The target was a plasmid stabilization system protein from the Bacteroidota/Chlorobiota group.

Target sequence: MRKIILSKRASKRLEKLLEYLEFEWSFKVKNDFIKQLDKSLKRIQKYPESCEQTRFVKGLHMLVVTKQTSLFYQFDSETITIVTLFDNRMNPDTLKKETA

Starting antibody Fv, numbered sequentially along each chain: VH: QVQLVQSGAEVKKPGASVKVSCKAFGYTFTSYFIHWVRQAPGQGLEWVGWILPVLGLTNYAQKFQGRVTMTRDTSISTAYMELSRLRSDDTAVYYCARTLRGSDGFAIWGQGTMVTVSS VL: DIQMTQSPSSVSASVGDRVTIACRASESVGSDLNWYQQRPGKAPQLLIYAASNLESGVPSRFSGSGSGTDFTLTINSLQPEDFATYYCQQDYGLTSTFGGGTKLEIK

Folding the sequences together gives this model.
């Protein structure tokens, strides 16, 4: 089974998102997100090609975790690297900055 | 106050294993990466790896791959670093560390755990 | 792994002096470079994150600059409490590495 690794950008965004969900919403909202995230990561560990490739970068896949949150990842035979993530509740303009 | 408190000093023989604990206070343990950094006597800092407690995801420096295992128990807000097949050059102070909200570096450090490996 | 080279390995200076410490990365780390101070027998303390941002509570006589591969920590008007060892750390890749350290000693 492939190992999940996070880039610095992804790790920092995940920390900020978990803080945001807990403090601006609730522990329940955060925990529900974590359950969906865990399920989604296990799915791509088994089926890394199952998610749609982006048009922006060859080999970059998008994993839709919830209606609000998507991860972007690449993979090889041993690892899945989470390159970044976005959540539309937190920073709707951040995607423009990172893709510009 | 955000605080990391580590287990006490250990003396081990070569070939044994050691498990250092790092208990978190004053914040939501699961939401932050815990990094481990060591320092041999009179030497510099050496990054060992990180764990993300919410999912148990880990990443280790290549030098420690295969000898280090990082785990956690979320019910007691505690991270662990276990180093196996100890050698005398594993003698060091082992720190756990994390970022603080609003900064990118390791703003919070545990007090350190001295591990001595001697025959 | 990205190698971090600090220079000098040690420096002797007097209270009131200006000291500059350099850190070079083996490949670009952008601005993902942190600086720490460590006093004997103590855990490191964060001074500067993301190359140039002063951590809360750190005196303004400390400053950081640089990007890419070349970084500098500057201490203006040294104080007695500044005699310590200083480390840079890259935080760019999937792994992290520290520089070898610079010991700042009283002349």
């Amino acid at each position: 089974m492939r190992k999940i690794i996070l880039s610095k950008r992804a790790s920092k965004r995940l920390e900020k998102l978990l803080e945001y969900l807990e403090f601006e919403w609730s522990f329940k909202v955060k925990n529900d997100f974590i359950k969906q995230l865990d399920k989604s990561l296990k799915r791509i560990q088994k089926y890394p090609e199952s998610c749609e490739q982006t048009r922006f970068v060859k080999g970059l896949h998008m994993l839709v975790v919830t209606k609000q949150t998507s991860l972007f990842y690449q993979f090889d035979s041993e690892t899945i690297t989470i390159v970044t993530l976005f959540d539309n509740r937190m920073n709707p303009d951040t995607l423009k900055k990172e893709t510009a | 106050q955000v605080q990391l408190v580590q287990s006490g000093a250990e003396v081990k023989k070569p070939g044994a294993s050691v498990k250092v604990s790092c208990k978190a206070f004053g914040y939501t343990f699961t939401s932050y990466f815990i990094h481990w950094v060591r320092q041999a006597p009179g030497q510099g800092l050496e990054w060992v790896g990180w764990i993300l407690p919410v999912l148990g995801l880990t990443n280790y420096a290549q030098k420690f791959q295969g000898r280090v295992t990082m785990t956690r128990d979320t019910s007691i807000s505690t991270a662990y670093m276990e180093l196996s097949r100890l050698r005398s050059d594993d003698t060091a102070v082992y720190y756990c560390a994390r970022t603080l909200r609003g900064s990118d570096g390791f703003a919070i450090w545990g007090q350190g755990t001295m591990v001595t490996v001697s025959s | 792994d990205i190698q971090m080279t600090q220079s000098p390995s040690s420096v002797s200076a007097s209270v009131g002096d200006r000291v500059t410490i350099a850190c070079r990365a083996s490949e670009s780390v952008g601005s993902d470079l942190n600086w720490y101070q460590q006093r004997p027998g103590k855990a490191p303390q964060l001074l500067i994150y993301a190359a140039s941002n002063l951590e809360s509570g750190v005196p303004s006589r400390f400053s950081g600059s640089g990007s890419g591969t070349d970084f500098t920590l500057t201490i203006n008007s040294l104080q007695p409490e500044d005699f310590a060892t200083y480390y840079c750390q890259q935080d760019y890749g999937l792994t992290s590495t520290f520089g070898g350290g610079t010991k700042l000693e009283i002349k």

Nothing was measured in the lab, and every structure and outcome here is a computed prediction.

The first variant carried heavy V54L in CDR-H2, where the valine rested against I34 on a target helix. On this prediction, the mutation would make binding much weaker than in the starting design. The complex could not be placed reliably, so the leucine's contacts were unknown. It kept the hydrophobic character, which suggested a problem of size or shape.

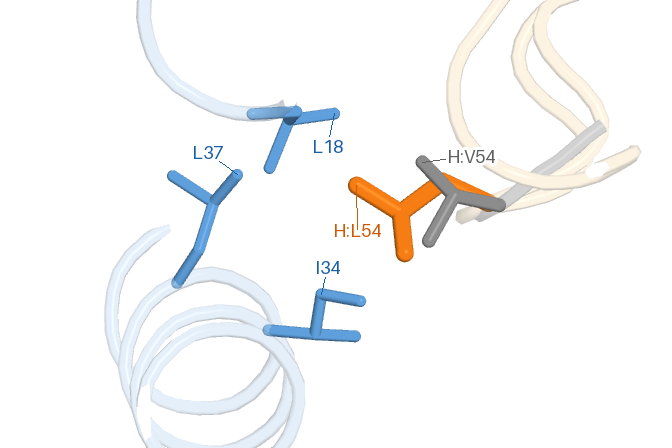
Heavy V54L, with the old side chain in gray, the new one in orange and target L18, I34 and L37 in blue. These views use one predicted model apiece and draw its polar contacts as dashes; some don't hold up in repeat predictions, and the text doesn't count them.

Heavy V54Y put an aromatic ring in place of the same valine beside target I34. Under this variant, the predicted interaction was strongly disfavoured. Again no dependable binding mode emerged, perhaps because the ring needed more room than the helix face allowed.

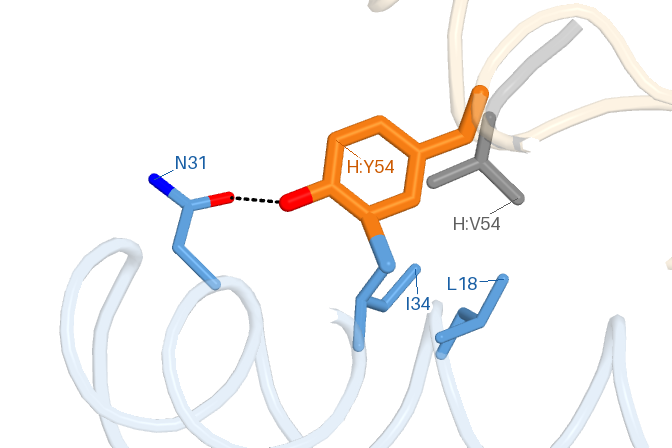
Heavy V54Y with target L18, N31 and I34.

Light L94Q changed a CDR-L3 leucine that lay against target I5 and S7. Predicted engagement with the target intensified, and this variant became the running best. The glutamine only grazed target I5, L6, S7 and T81, while heavy F33 gained packing against target L6. A polar amide may have suited the end of this target strand better than leucine, though such faint contacts did not establish why.

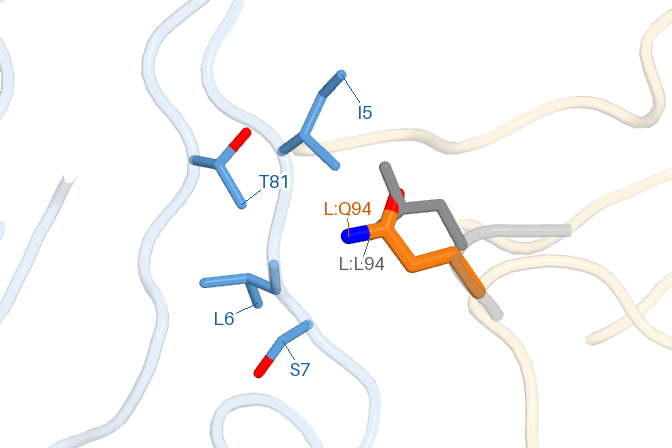
Light L94Q with target I5, L6, S7 and T81.

With light Q94 carried forward, heavy V54M swapped the valine on target I34 for a flexible, unbranched side chain. In the prediction, this variant engaged the target far less strongly than the running best did. Its placement was uncertain, and flexibility apparently did not make up for losing valine's compact shape.

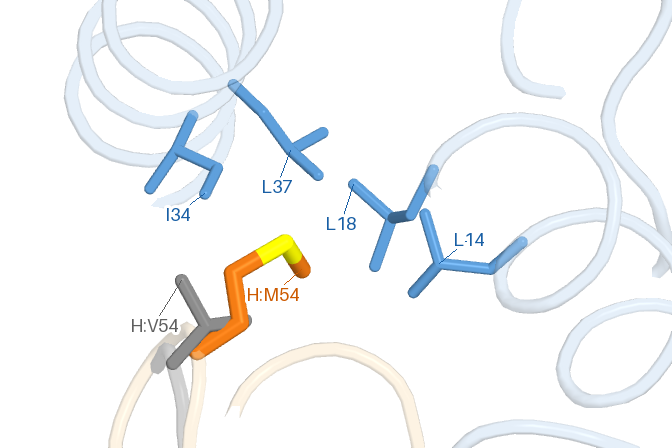
Heavy V54M with target L14, L18, I34 and L37.

Heavy L57F altered the CDR-H2 leucine covering I4 and L6 on the target strand. Binding was predicted to be much weaker. The phenylalanine kept target I4 and reached L41 but lost L6, so the flat ring probably fitted the strand less well than leucine had.

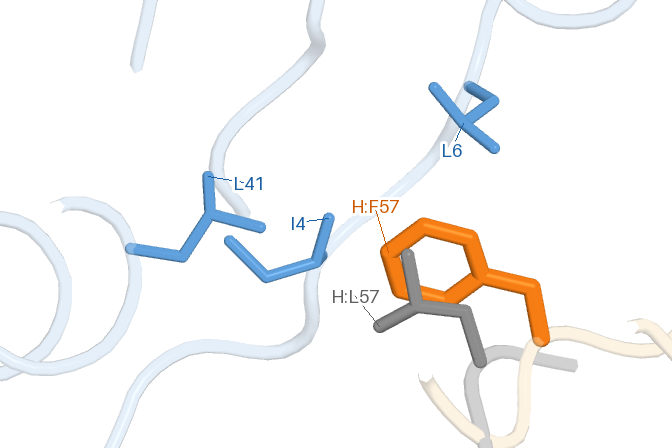
Heavy L57F with target I4, L6 and L41.

Heavy F33Y added a hydroxyl to a CDR-H1 residue that touched target L6, S11 and E15 and made a backbone hydrogen bond to E15. The modelled interaction was heavily disfavoured. There was no trustworthy structure to inspect, but the hydroxyl may have been forced into a snug, partly nonpolar space.

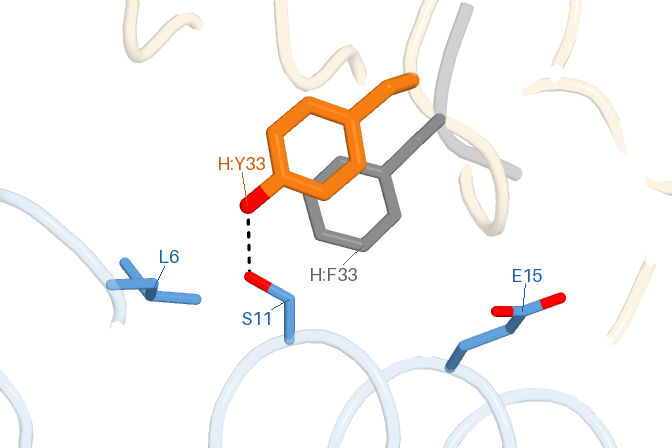
Heavy F33Y with target L6, S11 and E15.

Heavy F33T instead removed the ring that met target L6, S11 and E15. Predicted engagement faded sharply. The threonine kept the backbone hydrogen bond and also bonded to E15 through its side chain, but the packing was gone. Taken with the tyrosine result, this suggested a site that preferred a plain aromatic ring to extra polar bonding.

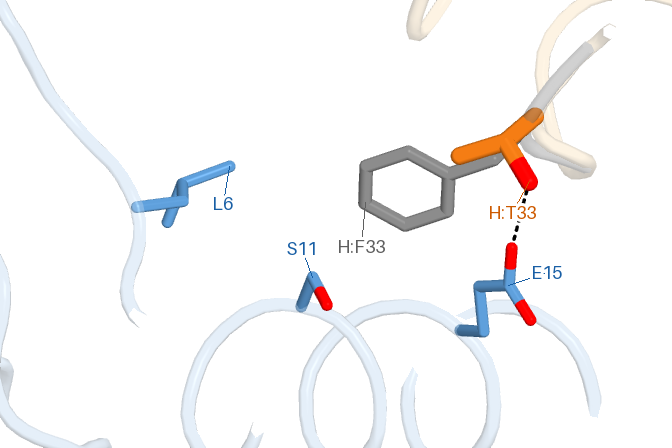
Heavy F33T with target L6, S11 and E15.

Heavy L55I moved the branch point of a CDR-H2 side chain lying against target L37 and D38. As modelled, the variant bound far less strongly than the running best. No reliable arrangement of the complex was found. Since the two residues are the same size, branching next to the backbone may have spoiled the fit or the loop's shape.

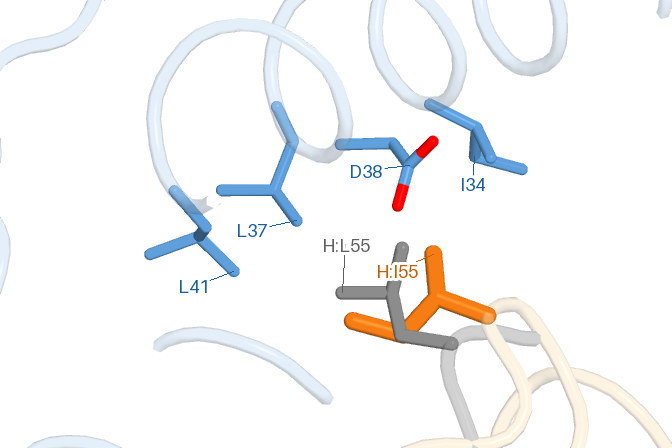
Heavy L55I with target I34, L37, D38 and L41.

Light G93D placed an acid at a CDR-L3 glycine that only brushed target K8. On this prediction, binding would be about the same, and the glycine stayed. The aspartate also just brushed K8, forming no salt bridge. Elsewhere, heavy T58 gained a backbone hydrogen bond to target K3 and heavy F33 lost its packing against target L6, changes that may have cancelled.

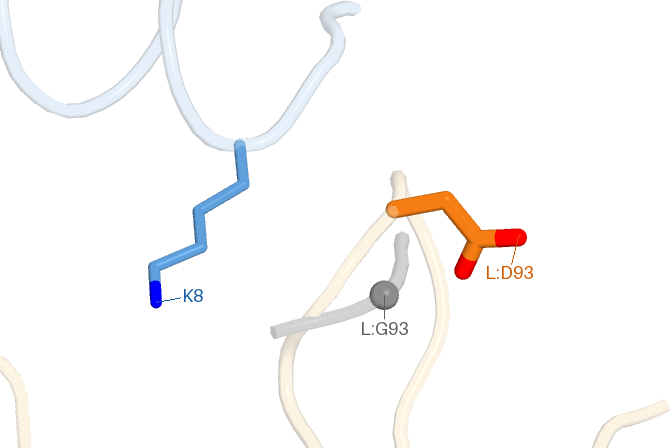
Light G93D with target K8.

Heavy R101Y replaced a CDR-H3 arginine that leaned on target E19 and F23 and formed a salt bridge with E19. Under this variant, the computed interaction was disfavoured. The tyrosine still lay against both residues but could not make the salt bridge, which pointed to the value of positive charge beside this acidic stretch of helix.

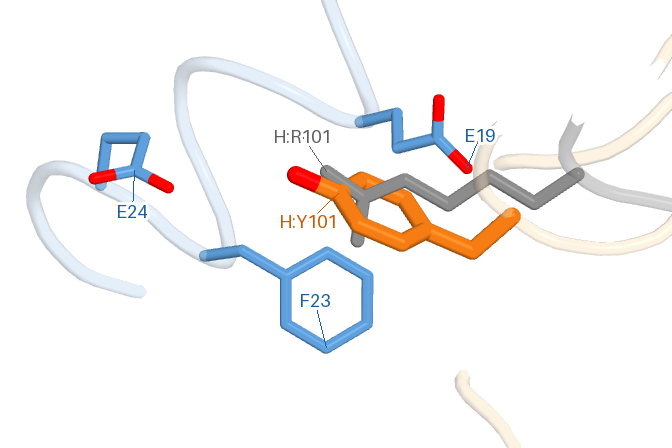
Heavy R101Y with target E19, F23 and E24.

Light D32S removed a CDR-L1 acid that, in the running best, made only glancing contact with target K8 and K12. Predicted engagement remained steady, and the mutation was not kept. The serine just reached K12. The aspartate had presumably contributed little in this design.

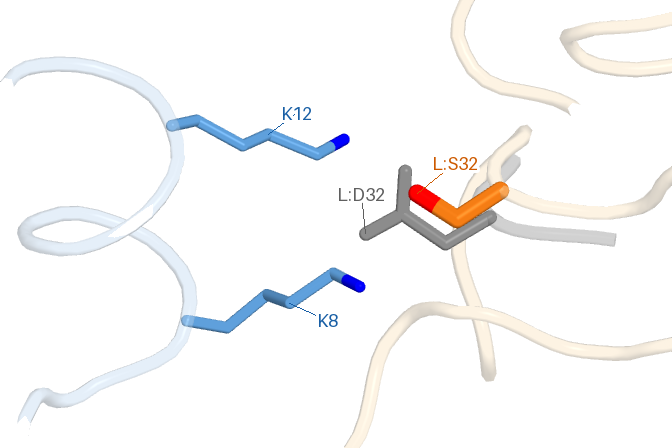
Light D32S with target K8 and K12.

Heavy S31W put a tryptophan in place of the CDR-H1 serine that hydrogen-bonded to target K30. The variant was predicted to engage the target far more weakly than the running best. Its position on the target was unresolved. The indole may have crowded the neighbouring helices, besides removing the serine's hydroxyl.

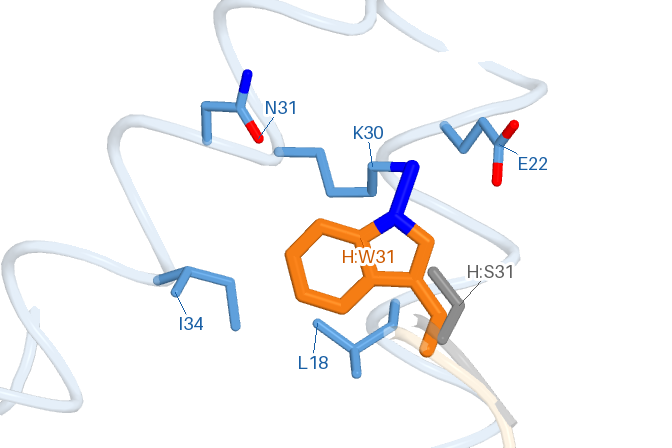
Heavy S31W with target L18, E22, K30, N31 and I34.

Heavy V54E brought a charge to the valine position against target I34. On this prediction, binding would be weaker, though the loss was smaller than with the other replacements there. The glutamate kept the I34 contact, and heavy S31 gained a hydrogen bond to target E22. Every replacement tried was longer than valine and lacked its beta branch, so compact shape seemed to matter. Glutamate perhaps cost less because its tip could turn toward water.

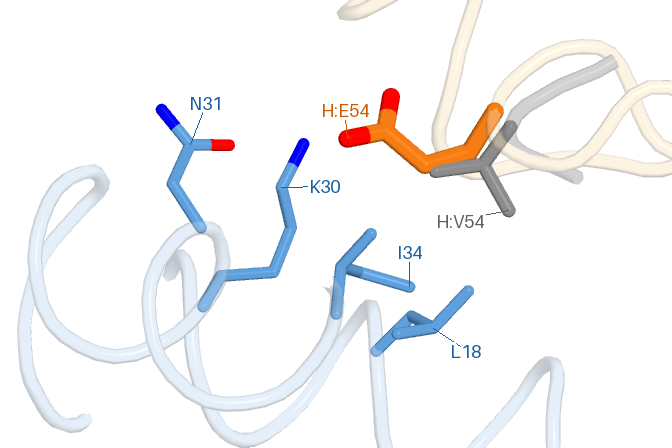
Heavy V54E with target L18, K30, N31 and I34.

Heavy T99R changed a CDR-H3 threonine that hydrogen-bonded to target E15. Under this variant, the predicted interaction was strongly favoured, and heavy R99 joined light Q94 in the running best. The arginine lay along target E15 and K16 and formed salt bridges with E15 and E19. Its length and charge probably let it span these glutamates, which sit a helical turn apart.

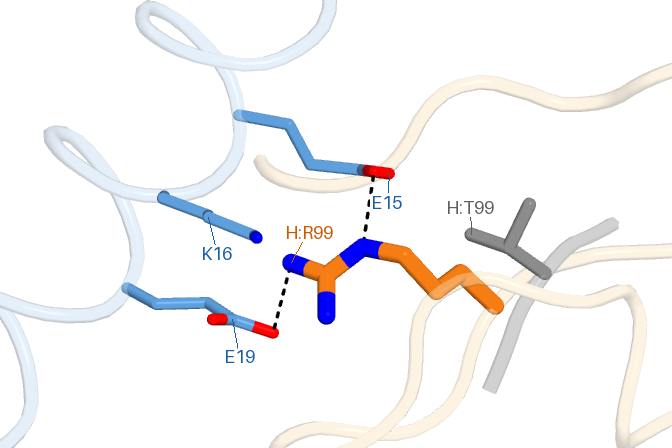
Heavy T99R with target E15, K16 and E19.

Heavy T28V exchanged a hydroxyl for a methyl on a CDR-H1 residue that both touched and hydrogen-bonded to target E22. Modelled engagement held steady, so the threonine stayed. The valine kept the packing without the hydrogen bond. Heavy T30 gained a hydrogen bond to target K30, and heavy D104 and light D32 gained salt bridges to target K8. Meanwhile light D32 lost its bridge to target K12, and heavy R101 its packing against target E19. Either the E22 bond mattered little or these shifts made up for it.

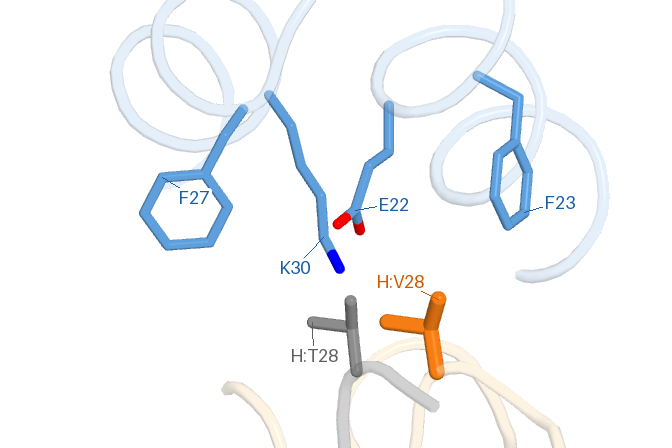
Heavy T28V with target E22, F23, F27 and K30.

Light D32Q neutralized the CDR-L1 aspartate, which by now formed a salt bridge with target K12. In the prediction, this variant bound about as strongly as the running best, and it was not adopted. The glutamine hydrogen-bonded to K12, light G93 gained a backbone hydrogen bond to target K8, and heavy R99 came close to the like charge of K12. As with serine, the charge at light 32 appeared dispensable.

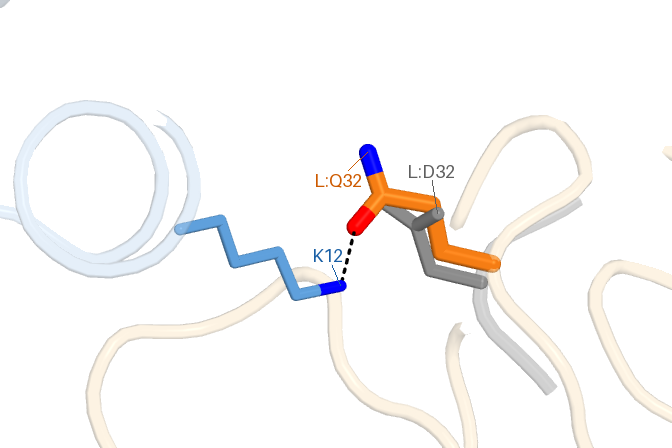
Light D32Q with target K12.

Heavy R99Q substituted a neutral amide for the arginine that lay along target E15 and K16 and bridged E15 and E19. Binding was predicted to be much weaker. The glutamine scarcely reached E15, and the salt bridges were gone. With threonine also inferior, the position seemed to need charge and reach, beyond mere polarity.

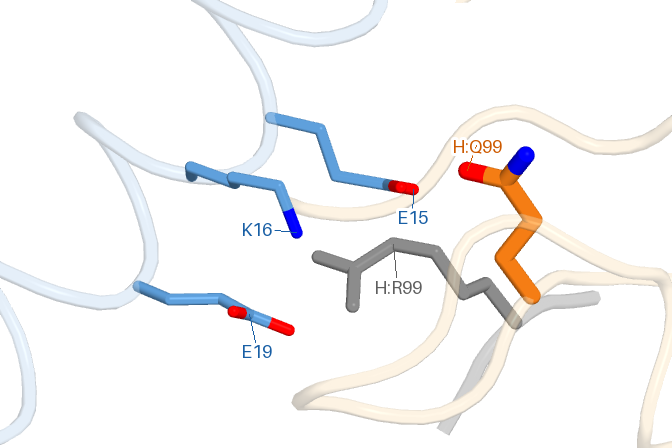
Heavy R99Q with target E15, K16 and E19.

Light G93D was tried again, now alongside heavy R99, with the glycine still just brushing target K8. Under this variant, the predicted interaction was strongly disfavoured. The aspartate made the same marginal contact, so the contacts did not explain the loss. A mutation tolerated in one background had become costly in another.

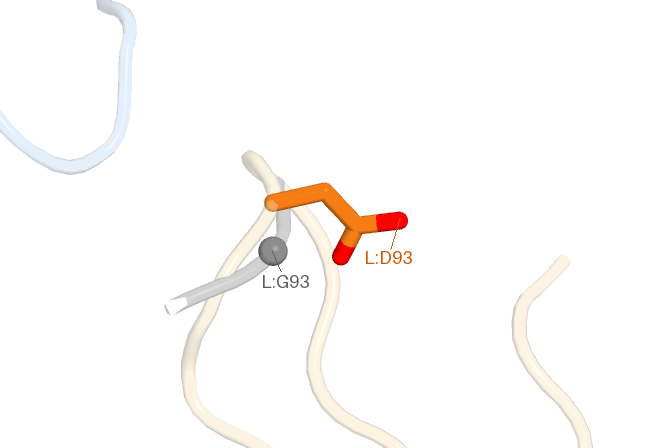
Light G93D, with no target residue close enough to be drawn.

The best design overall carried light L94Q and heavy T99R, and was predicted to bind far better than the start, with a confidently modelled interface.

Final sequence: VH: QVQLVQSGAEVKKPGASVKVSCKAFGYTFTSYFIHWVRQAPGQGLEWVGWILPVLGLTNYAQKFQGRVTMTRDTSISTAYMELSRLRSDDTAVYYCARRLRGSDGFAIWGQGTMVTVSS VL: DIQMTQSPSSVSASVGDRVTIACRASESVGSDLNWYQQRPGKAPQLLIYAASNLESGVPSRFSGSGSGTDFTLTINSLQPEDFATYYCQQDYGQTSTFGGGTKLEIK

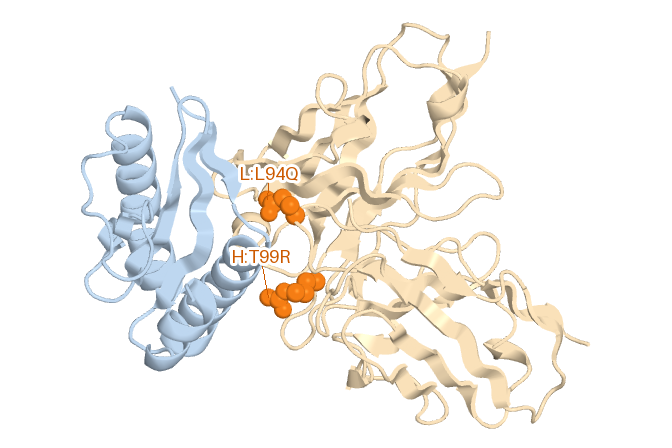
The whole final complex, with the target in pale blue, the binder in pale orange and light Q94 and heavy R99 as orange spheres.

The predictions favoured long, positive side chains in CDR-H3, facing the target's acidic helix. In the final design, heavy R99 bridged target E15 and E19, while heavy R101 lay against target E19 and F23 and paired with E24. The neutral residues tried at either position did worse. At light 94 the preference was for glutamine over leucine, and in the final model it hydrogen-bonded to the backbone of target L6 and K8 and rested against S7.

The nonpolar contacts favoured the shapes already present: heavy F33 against target S11 and E15, heavy V54 against I34, heavy L55 against L37 and D38, and heavy L57 against I4 and L6. Even conservative mutations there were predicted to weaken binding greatly. Heavy Y32, W50, L52 and D104 and light D91 also contacted the target but were never varied.

Heavy 28 tolerated valine and light 32 tolerated neutral polar residues, without gain. The predictions argued against enlarging or reshaping the nonpolar contacts, removing the ring at heavy 33, putting a bulky residue at heavy 31, neutralizing either CDR-H3 arginine at the interface, or placing aspartate at light 93 once heavy R99 was present.